Target, a subunit of the tubulin-binding prefoldin complex from budding yeasts (Saccharomycetales): MSSDTKTSGLSKEEKQRKFQQQYNDFQETINQLTEKINQLRGDYDEHTIVLDTLKKAPKDRNCYRMVGGVLISNTAEEAAQILETKAKNIVTALDNLSKELVKTHKEFEKWKKDTGVKIVRTD

Starting binder, a nanobody of 122 residues: QVQLVETGGGLVQAGGSLRLSCAASGNISDFLRAGWYRQAPGKQRELVAAITSRGTTAYADSVQGRFTISRDNAKNAVYLQMNSLTPEDTAVYFCNAKDIIIGPSAKLYHYWGQGTQVTVSS

Here is the predicted structure of the unmutated complex.
Amino acid sequence: MSSDTKTSGLSKEEKQRKFQQQYNDFQETINQLTEKINQLRGDYDEHTIVLDTLKKAPKDRNCYRMVGGVLISNTAEEAAQILETKAKNIVTALDNLSKELVKTHKEFEKWKKDTGVKIVRTD
Amino acid sequence: QVQLVETGGGLVQAGGSLRLSCAASGNISDFLRAGWYRQAPGKQRELVAAITSRGTTAYADSVQGRFTISRDNAKNAVYLQMNSLTPEDTAVYFCNAKDIIIGPSAKLYHYWGQGTQVTVSS
């Protein structure tokens, strides 16, 4: 006499399709986060290798940066300050993305437990 | 635990060449930055060369044009080709690697090798 079983209202094929879509969505999200994190890791290193070079230069040495197609002249100290800020922003972004990735993995593990879906290992 | 092992040091005549190698082992799949530092007796450790994972390089002024850093990302290996060596290049050479480890928050890690002696005789 109960009609309050929402998942029991779906056919076996409908449940399988729903679970497959949810699995795909989790994998796509994890892949996108991982790709962005790897991109930002590389960007951080490109900024910091230049920053390290600037810290060796005389502080008043003229340096040039390309900004939107315009060559801008700075002292080495001014350029280093700009790059240091950019590098800090990248670390903040990496921290936020890392937390989001951990959260998504935790949600995926809970989803697997709740649905009983088994991931088939292929060789 | 990541370990870096340097090879290729030794004794060489002035004007000669050496190639240093650094291989990583352990649970690291990627280096963000790799490089070589050196320390001569009585002097501070100084950067010799660095290379990013994308191949951007930086060199100390004293070695520019004589030394070439390269890397093989698939092997997590870094190389330093040293040409036109002079006695002033005599030092212990250290491999260094830097990585950002992703977890609850991003953290920056540094790894050092034990060093390899390079001696350039006149």
């Amino acid at each position: 006499m109960s009609s309050d079983t929402k998942t029991s209202g779906l056919s076996k094929e409908e449940k399988q399709r729903k679970f497959q879509q949810q699995y795909n969505d989790f994998q796509e999200t994890i892949n996108q986060l991982t790709e962005k994190i790897n991109q930002l890791r590389g960007d951080y290193d490109e900024h910091t290798i230049v920053l390290d070079t600037l810290k060796k230069a005389p502080k008043d040495r003229n340096c040039y940066r390309m900004v939107g197609g315009v060559l801008i002249s700075n002292t080495a100290e001014e350029a280093a300050q700009i790059l240091e800020t950019k590098a800090k922003n990248i670390v903040t972004a990496l921290d936020n993305l890392s937390k989001e990735l951990v959260k998504t993995h935790k949600e995926f593990e809970k989803w697997k437990k709740d649905t009983g879906v088994k991931i088939v290992r292929t060789d | 635990q990541v370990q870096l092992v340097e090879t290729g040091g030794g004794l060489v005549q002035a004007g000669g060449s050496l190639r240093l190698s650094c291989a990583a082992s352990g649970n690291i799949s990627d280096f963000l930055r790799a490089g070589w530092y050196r320390q001569a007796p009585g002097k501070q450790r100084e950067l010799v060369a660095a290379i990013t994972s994308r191949g951007t390089t930086a060199y100390a002024d004293s070695v520019q044009g004589r030394f070439t850093i390269s890397r093989d990302n698939a092997k997590n290996a870094v190389y330093l080709q040293m040409n036109s060596l002079t006695p002033e290049d005599t030092a212990v050479y250290f491999c260094n690697a830097k990585d950002i480890i992703i977890g609850p928050s991003a953290k920056l890690y540094h790894y050092w090798g034990q060093g390899t002696q390079v001696t350039v005789s006149s």

The site lay on two helical stretches of the target. One, from Ile37 to Lys56, carried Arg41, the acidic Asp43, Asp45, Glu46 and Asp52, and the hydrophobic Tyr44 and Ile49. The other ran from Val91 to Val102. The nanobody's CDR1 and CDR2 faced the first, while CDR3 reached both. Residues are numbered sequentially along each chain rather than by an antibody scheme, and every mutation was made in the binder. Nothing here was made or measured in a laboratory; all structures and binding effects are computed.

The first variant combined Arg33→Asn in CDR1 with Thr57→Asp in CDR2. Arg33 had formed salt bridges with the target's Asp45 and Asp52, hydrogen-bonded to Thr48 and packed against Ile49, which Thr57 only grazed. The model indicated that the pair left binding about as strong as before, so the starting design remained the current lead. Asn33 offered only a backbone hydrogen bond to Asp45, and Asp57 stayed peripheral. New bonds from the binder's Ser53 to Asp45, and packing of its Ala50 on Ile49, may have compensated.

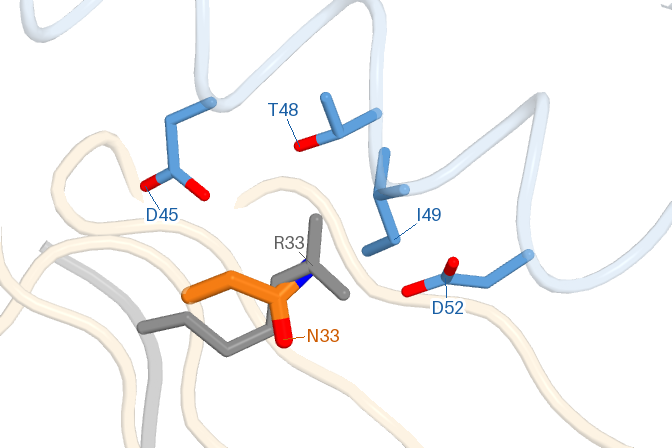
Arg33→Asn beside target Asp45, Thr48, Ile49 and Asp52, with the old side chain gray, the new one orange and the target's residues blue. Only one of the repeated predictions is pictured each time, with dashes for its possible hydrogen bonds; the text counts only contacts that most of the models share.

Asp99→Glu and Gly103→Phe altered CDR3, where Asp99 had paired with the target's Arg41 and the Gly103 backbone had bonded to Ser98. In the prediction, this variant behaved as a binder equivalent to the current lead. Glu99 lost the salt bridge despite keeping the charge. Phe103 packed on the target's Val102 and the binder's Ile102 took over the bond to Ser98, perhaps balancing the loss.

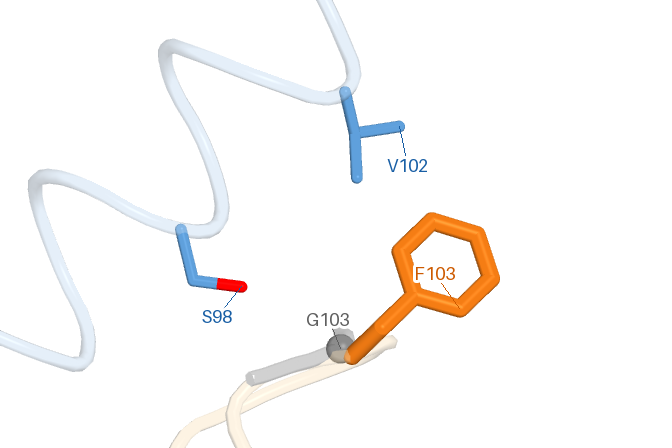
Gly103→Phe with target Ser98 and Val102.

Ser105→Thr and Ala106→Ile enlarged two CDR3 residues. The serine had brushed the target's Asp95 and Ser98, and the alanine had rested on Leu94. For the modelled complex, the change was affinity-neutral. Neither new residue held a steady contact, and the binder's Ile102 slipped off Ser98, suggesting that this part of the loop could shift at little cost.

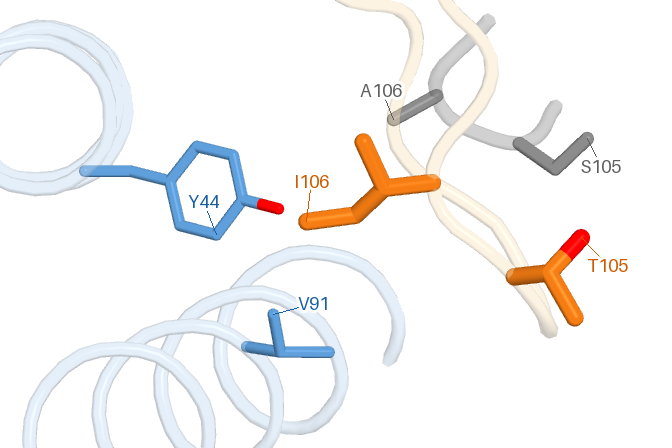
Ala106→Ile and Ser105→Thr near target Tyr44 and Val91, with the old binder laid onto the new pose.

Ile51→Val and Ile102→Val each removed one carbon. Ile51 had no stable contact, whereas Ile102 lay against the target's Ile37, Arg41 and Ser98. The variant showed essentially unchanged predicted binding. Val51 remained uninvolved, and Val102 gave up only Arg41, so a smaller branched side chain apparently sufficed.

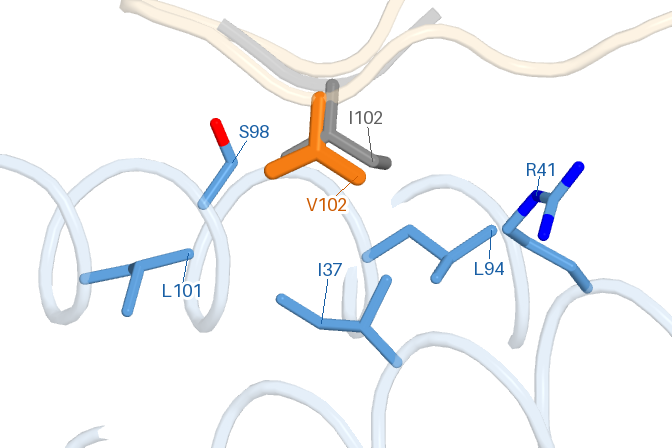
Ile102→Val among target Ile37, Arg41, Leu94, Ser98 and Leu101.

The next variant carried Ala58→Thr and Lys98→Thr. Ala58 had packed on the target's Ile49, and Lys98 had formed a salt bridge with Asp45. According to the model, the interface kept its strength. Thr58 still met Ile49, but Thr98 no longer held the target. New backbone bonds, from the binder's Ser53 to Asp45 and its Ala106 to Asp95, may have offset the missing charge pair.

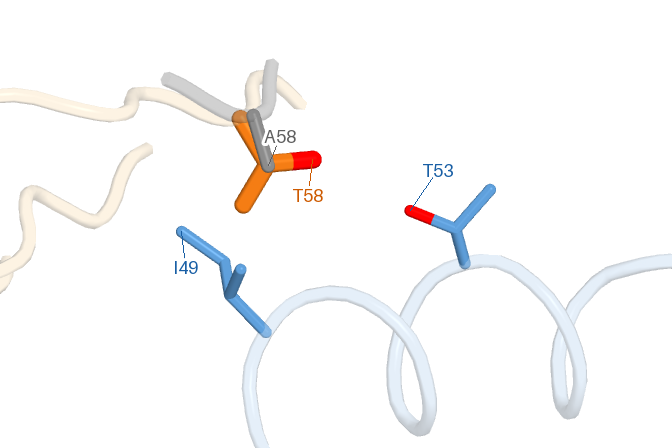
Ala58→Thr with target Ile49 and Thr53.

Thr52→Ser was paired with Gly103→Ser. Thr52 had nestled among the target's Asp45, Glu46 and Ile49 while hydrogen-bonding to Glu46, and Gly103 had bonded to Ser98. The variant was predicted to behave as a compromised binder and was set aside. Ser52 kept the hydrogen bond but, lacking the methyl group, packed only on Ile49. Ser103 scarcely reached Ser98, and the binder's Arg33 let go of Asp45. Looser packing in CDR2 was a plausible cause, though either mutation could have contributed.

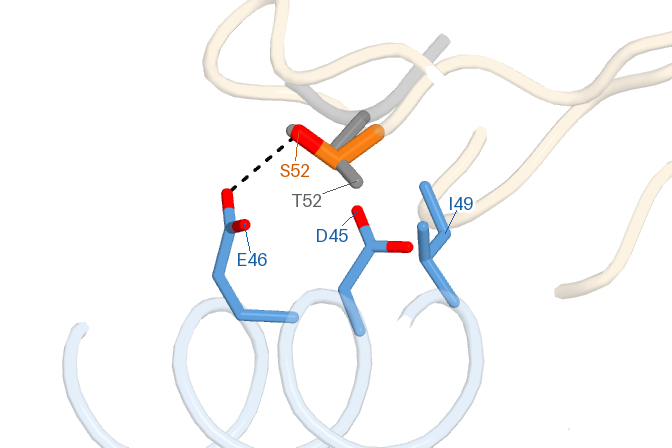
Thr52→Ser with target Asp45, Glu46 and Ile49.

Gly103→Ser was then combined with Thr56→Tyr, which replaced another hydrogen-bonding partner of the target's Glu46. In the computed complex, this was a strongly affinity-reducing change. No reliable binding pose emerged, so there were no new contacts to inspect. Tyrosine may have been too long to place its hydroxyl where threonine's had been, but its effect was not isolated.

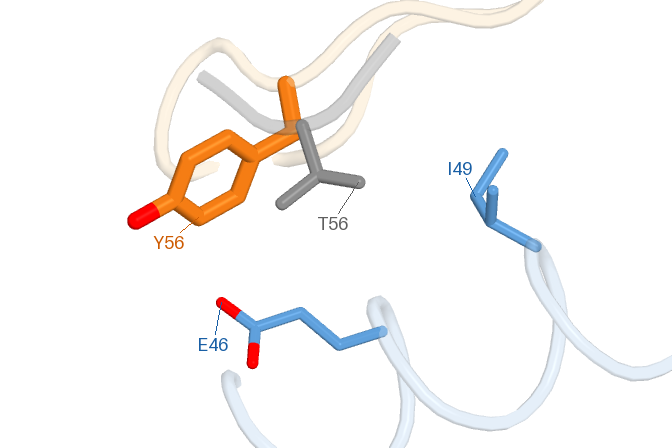
Thr56→Tyr with target Glu46 and Ile49.

Leu32→Arg and Ser105→Arg added positive charge. Leu32 had packed against the target's Arg41 and Asp45, while Ser105 had lightly touched Asp95 and Ser98. Predicted binding was about the same as the current lead's. Arg32 formed a salt bridge with Asp45, and Arg105 one with Asp95. However, Arg32 sat close to the like-charged Arg41, and the binder's Arg33 lost its own bridge to Asp45, so gains and losses probably cancelled.

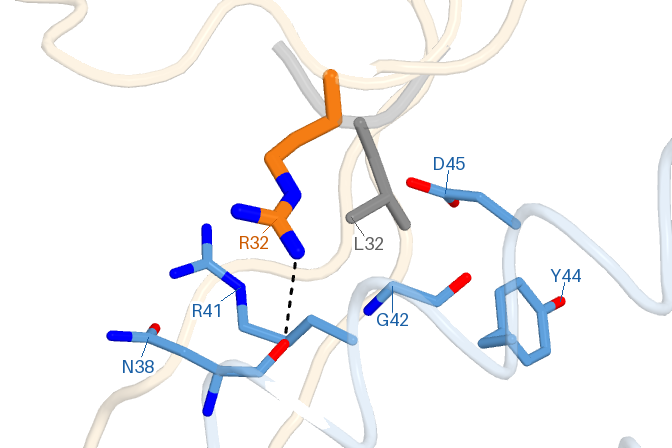
Leu32→Arg among target Asn38, Arg41, Gly42, Tyr44 and Asp45.

Thr52→Trp and Arg54→Lys both lay in CDR2. Thr52 had fitted against the target's Asp45, Glu46 and Ile49. Arg54 had bonded to the Gln39 backbone, packed on Gly42 and Glu46, and paired with Asp43. The model said that the mutations greatly weakened the interface, and it could not place the binder with confidence. Tryptophan was probably too large for the threonine's niche, and lysine, though positive, lacks arginine's broad hydrogen-bonding head.

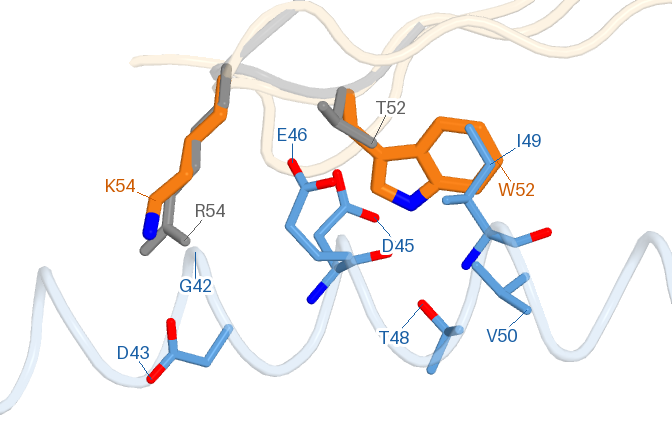
Thr52→Trp and Arg54→Lys laid onto the earlier design's pose, near target Gly42, Asp43, Asp45, Glu46, Thr48, Ile49 and Val50.

Thr52→Met changed the same threonine, alongside Ala106→His at the contact with the target's Leu94. Computationally, the variant behaved as a severely compromised binder with no dependable pose. Methionine is longer than threonine and has no hydroxyl for Glu46. Since position 106 had already tolerated isoleucine, position 52 was the likelier source of trouble, although histidine could not be excluded.

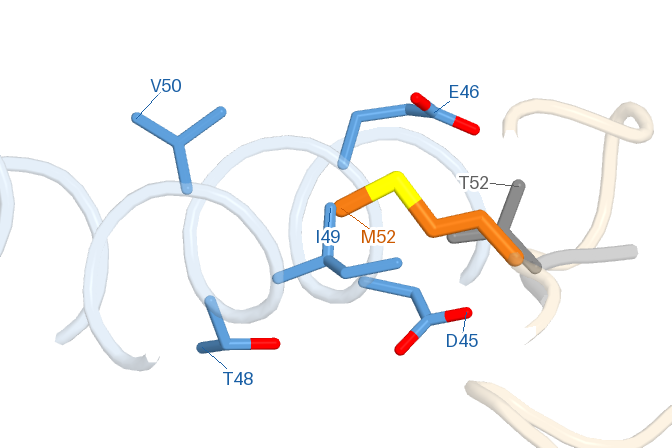
Thr52→Met laid onto the earlier design's pose, near target Asp45, Glu46, Thr48, Ile49 and Val50.

Leu32→Lys and Arg33→Glu changed the CDR1 residues that had covered the target's Arg41 and Asp45 and bridged to Asp52. The pair was predicted to reduce affinity sharply, leaving the binding mode unresolved. Neutral asparagine had been tolerated at 33, and positive arginine at 32. This pointed toward repulsion between Glu33 and the target's aspartates, rather than the mere loss of salt bridges.

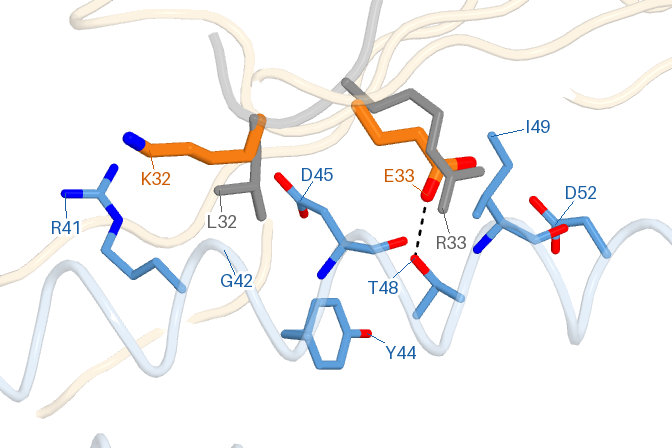
Arg33→Glu and Leu32→Lys with target Arg41, Gly42, Tyr44, Asp45, Thr48, Ile49 and Asp52.

Ser53→Arg and Leu108→Phe replaced residues on the fringe of the interface, in faint contact with the target's Asp45 and Tyr44, respectively. The variant showed improved predicted binding and became the current lead. Arg53 bonded to Asp45 through its backbone, while Phe108 packed on Tyr44 and Val91, spanning both helices. The ring's hydrophobic contact was an attractive explanation, since the backbone bond had appeared earlier without a net gain, but neither mutation was tested alone.

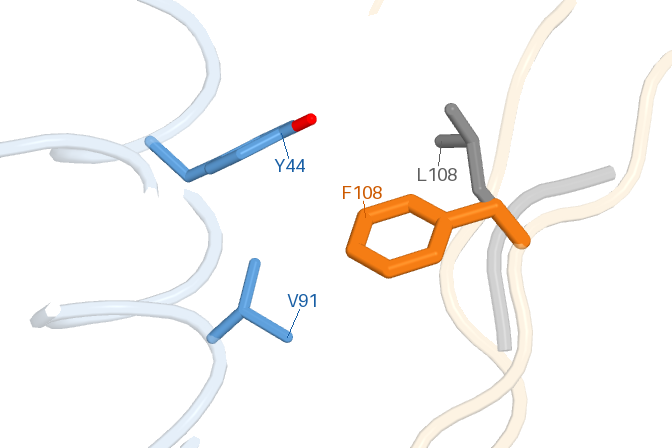
Leu108→Phe with target Tyr44 and Val91.

On this background came Ile51→Leu and Arg53→Lys. Ile51 now skimmed the target's Ile49, and Arg53 held the backbone bond to Asp45. The model left the strength of the interface roughly unchanged, and the current lead was kept. Leu51 made no lasting contact. Lys53 preserved the bond despite approaching the target's positive Arg41, as expected of an interaction made by the main chain.

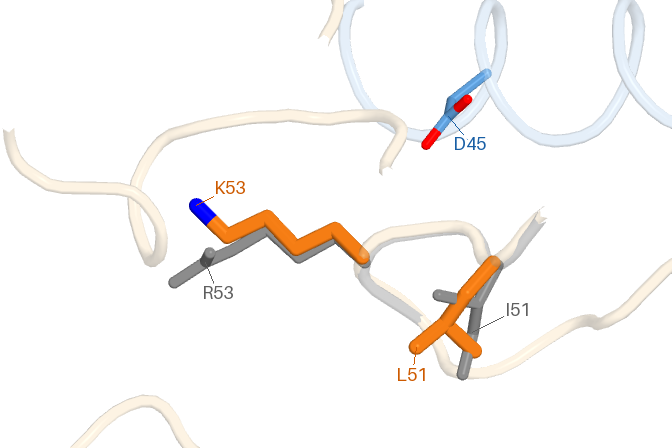
Arg53→Lys and Ile51→Leu, with target Asp45.

Arg33→Gln and Thr52→Trp removed both the salt bridges to the target's Asp45 and Asp52 and the threonine's bond to Glu46. This variant was predicted to be a much poorer binder, and no convincing complex was found. Given the earlier tolerance of an amide at 33, crowding by Trp52 was the more likely cause.

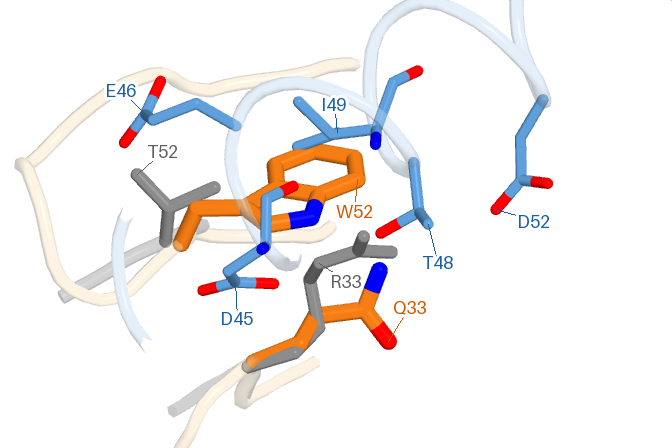
Thr52→Trp and Arg33→Gln laid onto the earlier design's pose, near target Asp45, Glu46, Thr48, Ile49 and Asp52.

Arg54→Thr was combined with Tyr59→Gln. The arginine had engaged the target's Gln39, Gly42, Asp43 and Glu46, whereas the tyrosine merely brushed Lys56. For the modelled complex, the change lowered affinity steeply, and the pose became uncertain. Short, uncharged threonine presumably could not replace the arginine's reach or its salt bridge, though Gln59 may also have played a part.

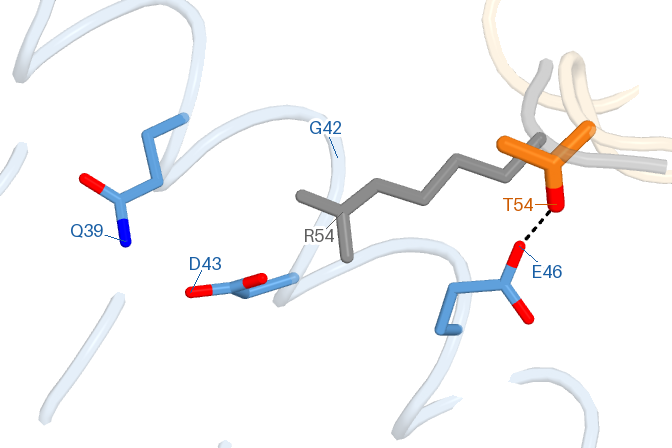
Arg54→Thr with target Gln39, Gly42, Asp43 and Glu46.

Arg54→His changed that arginine again, together with Gly103→Tyr at a position now only loosely touching the target's Ser98 and Val102. The variant showed reduced binding in the prediction. Tyr103 packed on the target's Leu101, Val102 and His105, but His54 retained only a slight contact with Glu46, and the binder's Arg53 lost its bond to Asp45. The losses in CDR2 apparently outweighed the added packing.

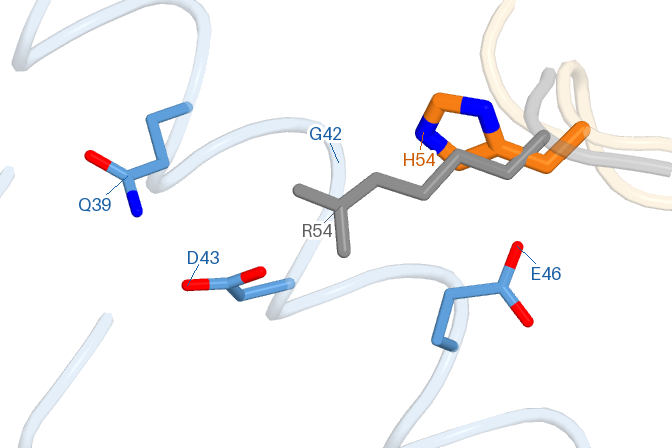
Arg54→His, from the variant with Gly103→Tyr, with target Gln39, Gly42, Asp43 and Glu46.

Arg54→His was also paired with Leu32→Phe, replacing the leucine that lay on the target's Arg41 and Asp45. The model indicated a weaker interface. His54 again lost the links to Gln39 and Asp43, and Phe32 hardly met Asp45. The binder's Ser29 and Phe31 picked up Arg41, but its Arg33 and Arg53 lost their bonds to Asp45. A decline with two different partners implicated the histidine.

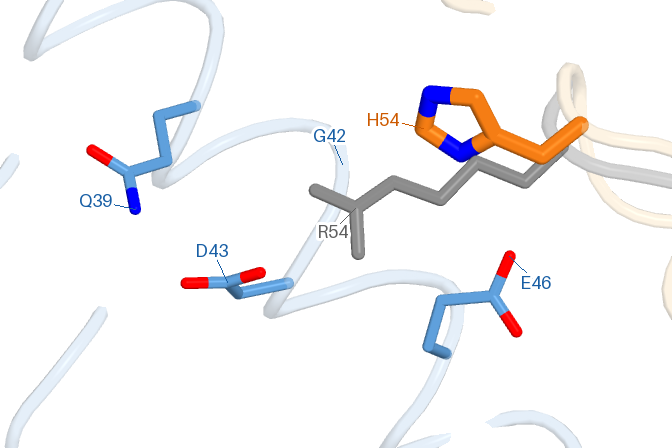
Arg54→His, from the variant with Leu32→Phe, with target Gln39, Gly42, Asp43 and Glu46.

Ala106→Ile was joined by Tyr109→Glu. In the current lead, Ala106 packed on the target's Leu94 and bonded to Asp95 through its backbone, while Tyr109 had no steady contact. The variant was predicted to behave as an improved binder and became the current lead. Ile106 kept the alanine's interactions and added packing on Asp95. It had made no stable contact when tried with Thr105, so its fit probably depended on the surrounding loop, perhaps on Phe108. Glu109 stayed clear of the target, and the contacts did not explain any share it had in the gain.

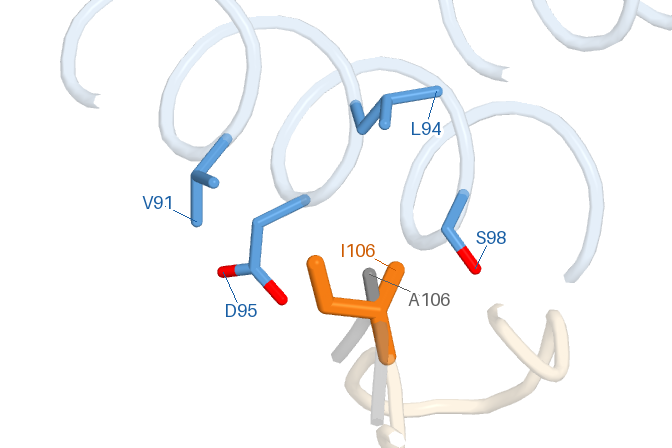
Ala106→Ile with target Val91, Leu94, Asp95 and Ser98.

This variant was the best overall. It carried Ser53→Arg, Ala106→Ile, Leu108→Phe and Tyr109→Glu, had a confidently modelled interface, and was predicted to bind far better than the starting design.

Final sequence: QVQLVETGGGLVQAGGSLRLSCAASGNISDFLRAGWYRQAPGKQRELVAAITRRGTTAYADSVQGRFTISRDNAKNAVYLQMNSLTPEDTAVYFCNAKDIIIGPSIKFEHYWGQGTQVTVSS

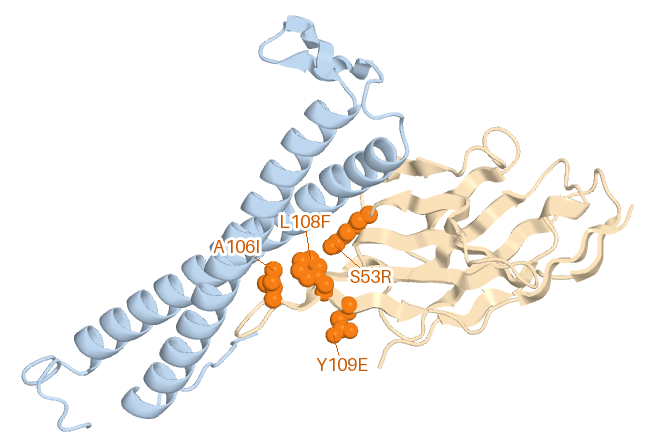
The whole final complex, with the target pale blue, the binder pale orange and the side chains that differ from the start as orange spheres.

Taken together, the predictions favored a binder that held the target's acidic helix with precisely sized CDR2 side chains. They favored a small hydroxyl-bearing residue with threonine's methyl group at 52, threonine at 56 to share the target's Glu46, and arginine at 54 to reach Gln39 and Asp43. In CDR1, Leu32 covered Arg41 and Asp45, and Arg33 complemented the aspartates, although asparagine could stand in for it. In CDR3, the predictions favored hydrophobic side chains: the binder's Ile100 against Tyr44, isoleucine or valine at 102 against Ile37, Ile106 against Leu94, and Phe108 across Tyr44 and Val91. Judging from paired mutations, they argued against bulk at 52 or 56, any of the tested replacements for Arg54, and negative charge at 33. The predicted gains came from variants that filled out the edge of the interface while leaving these central contacts in place.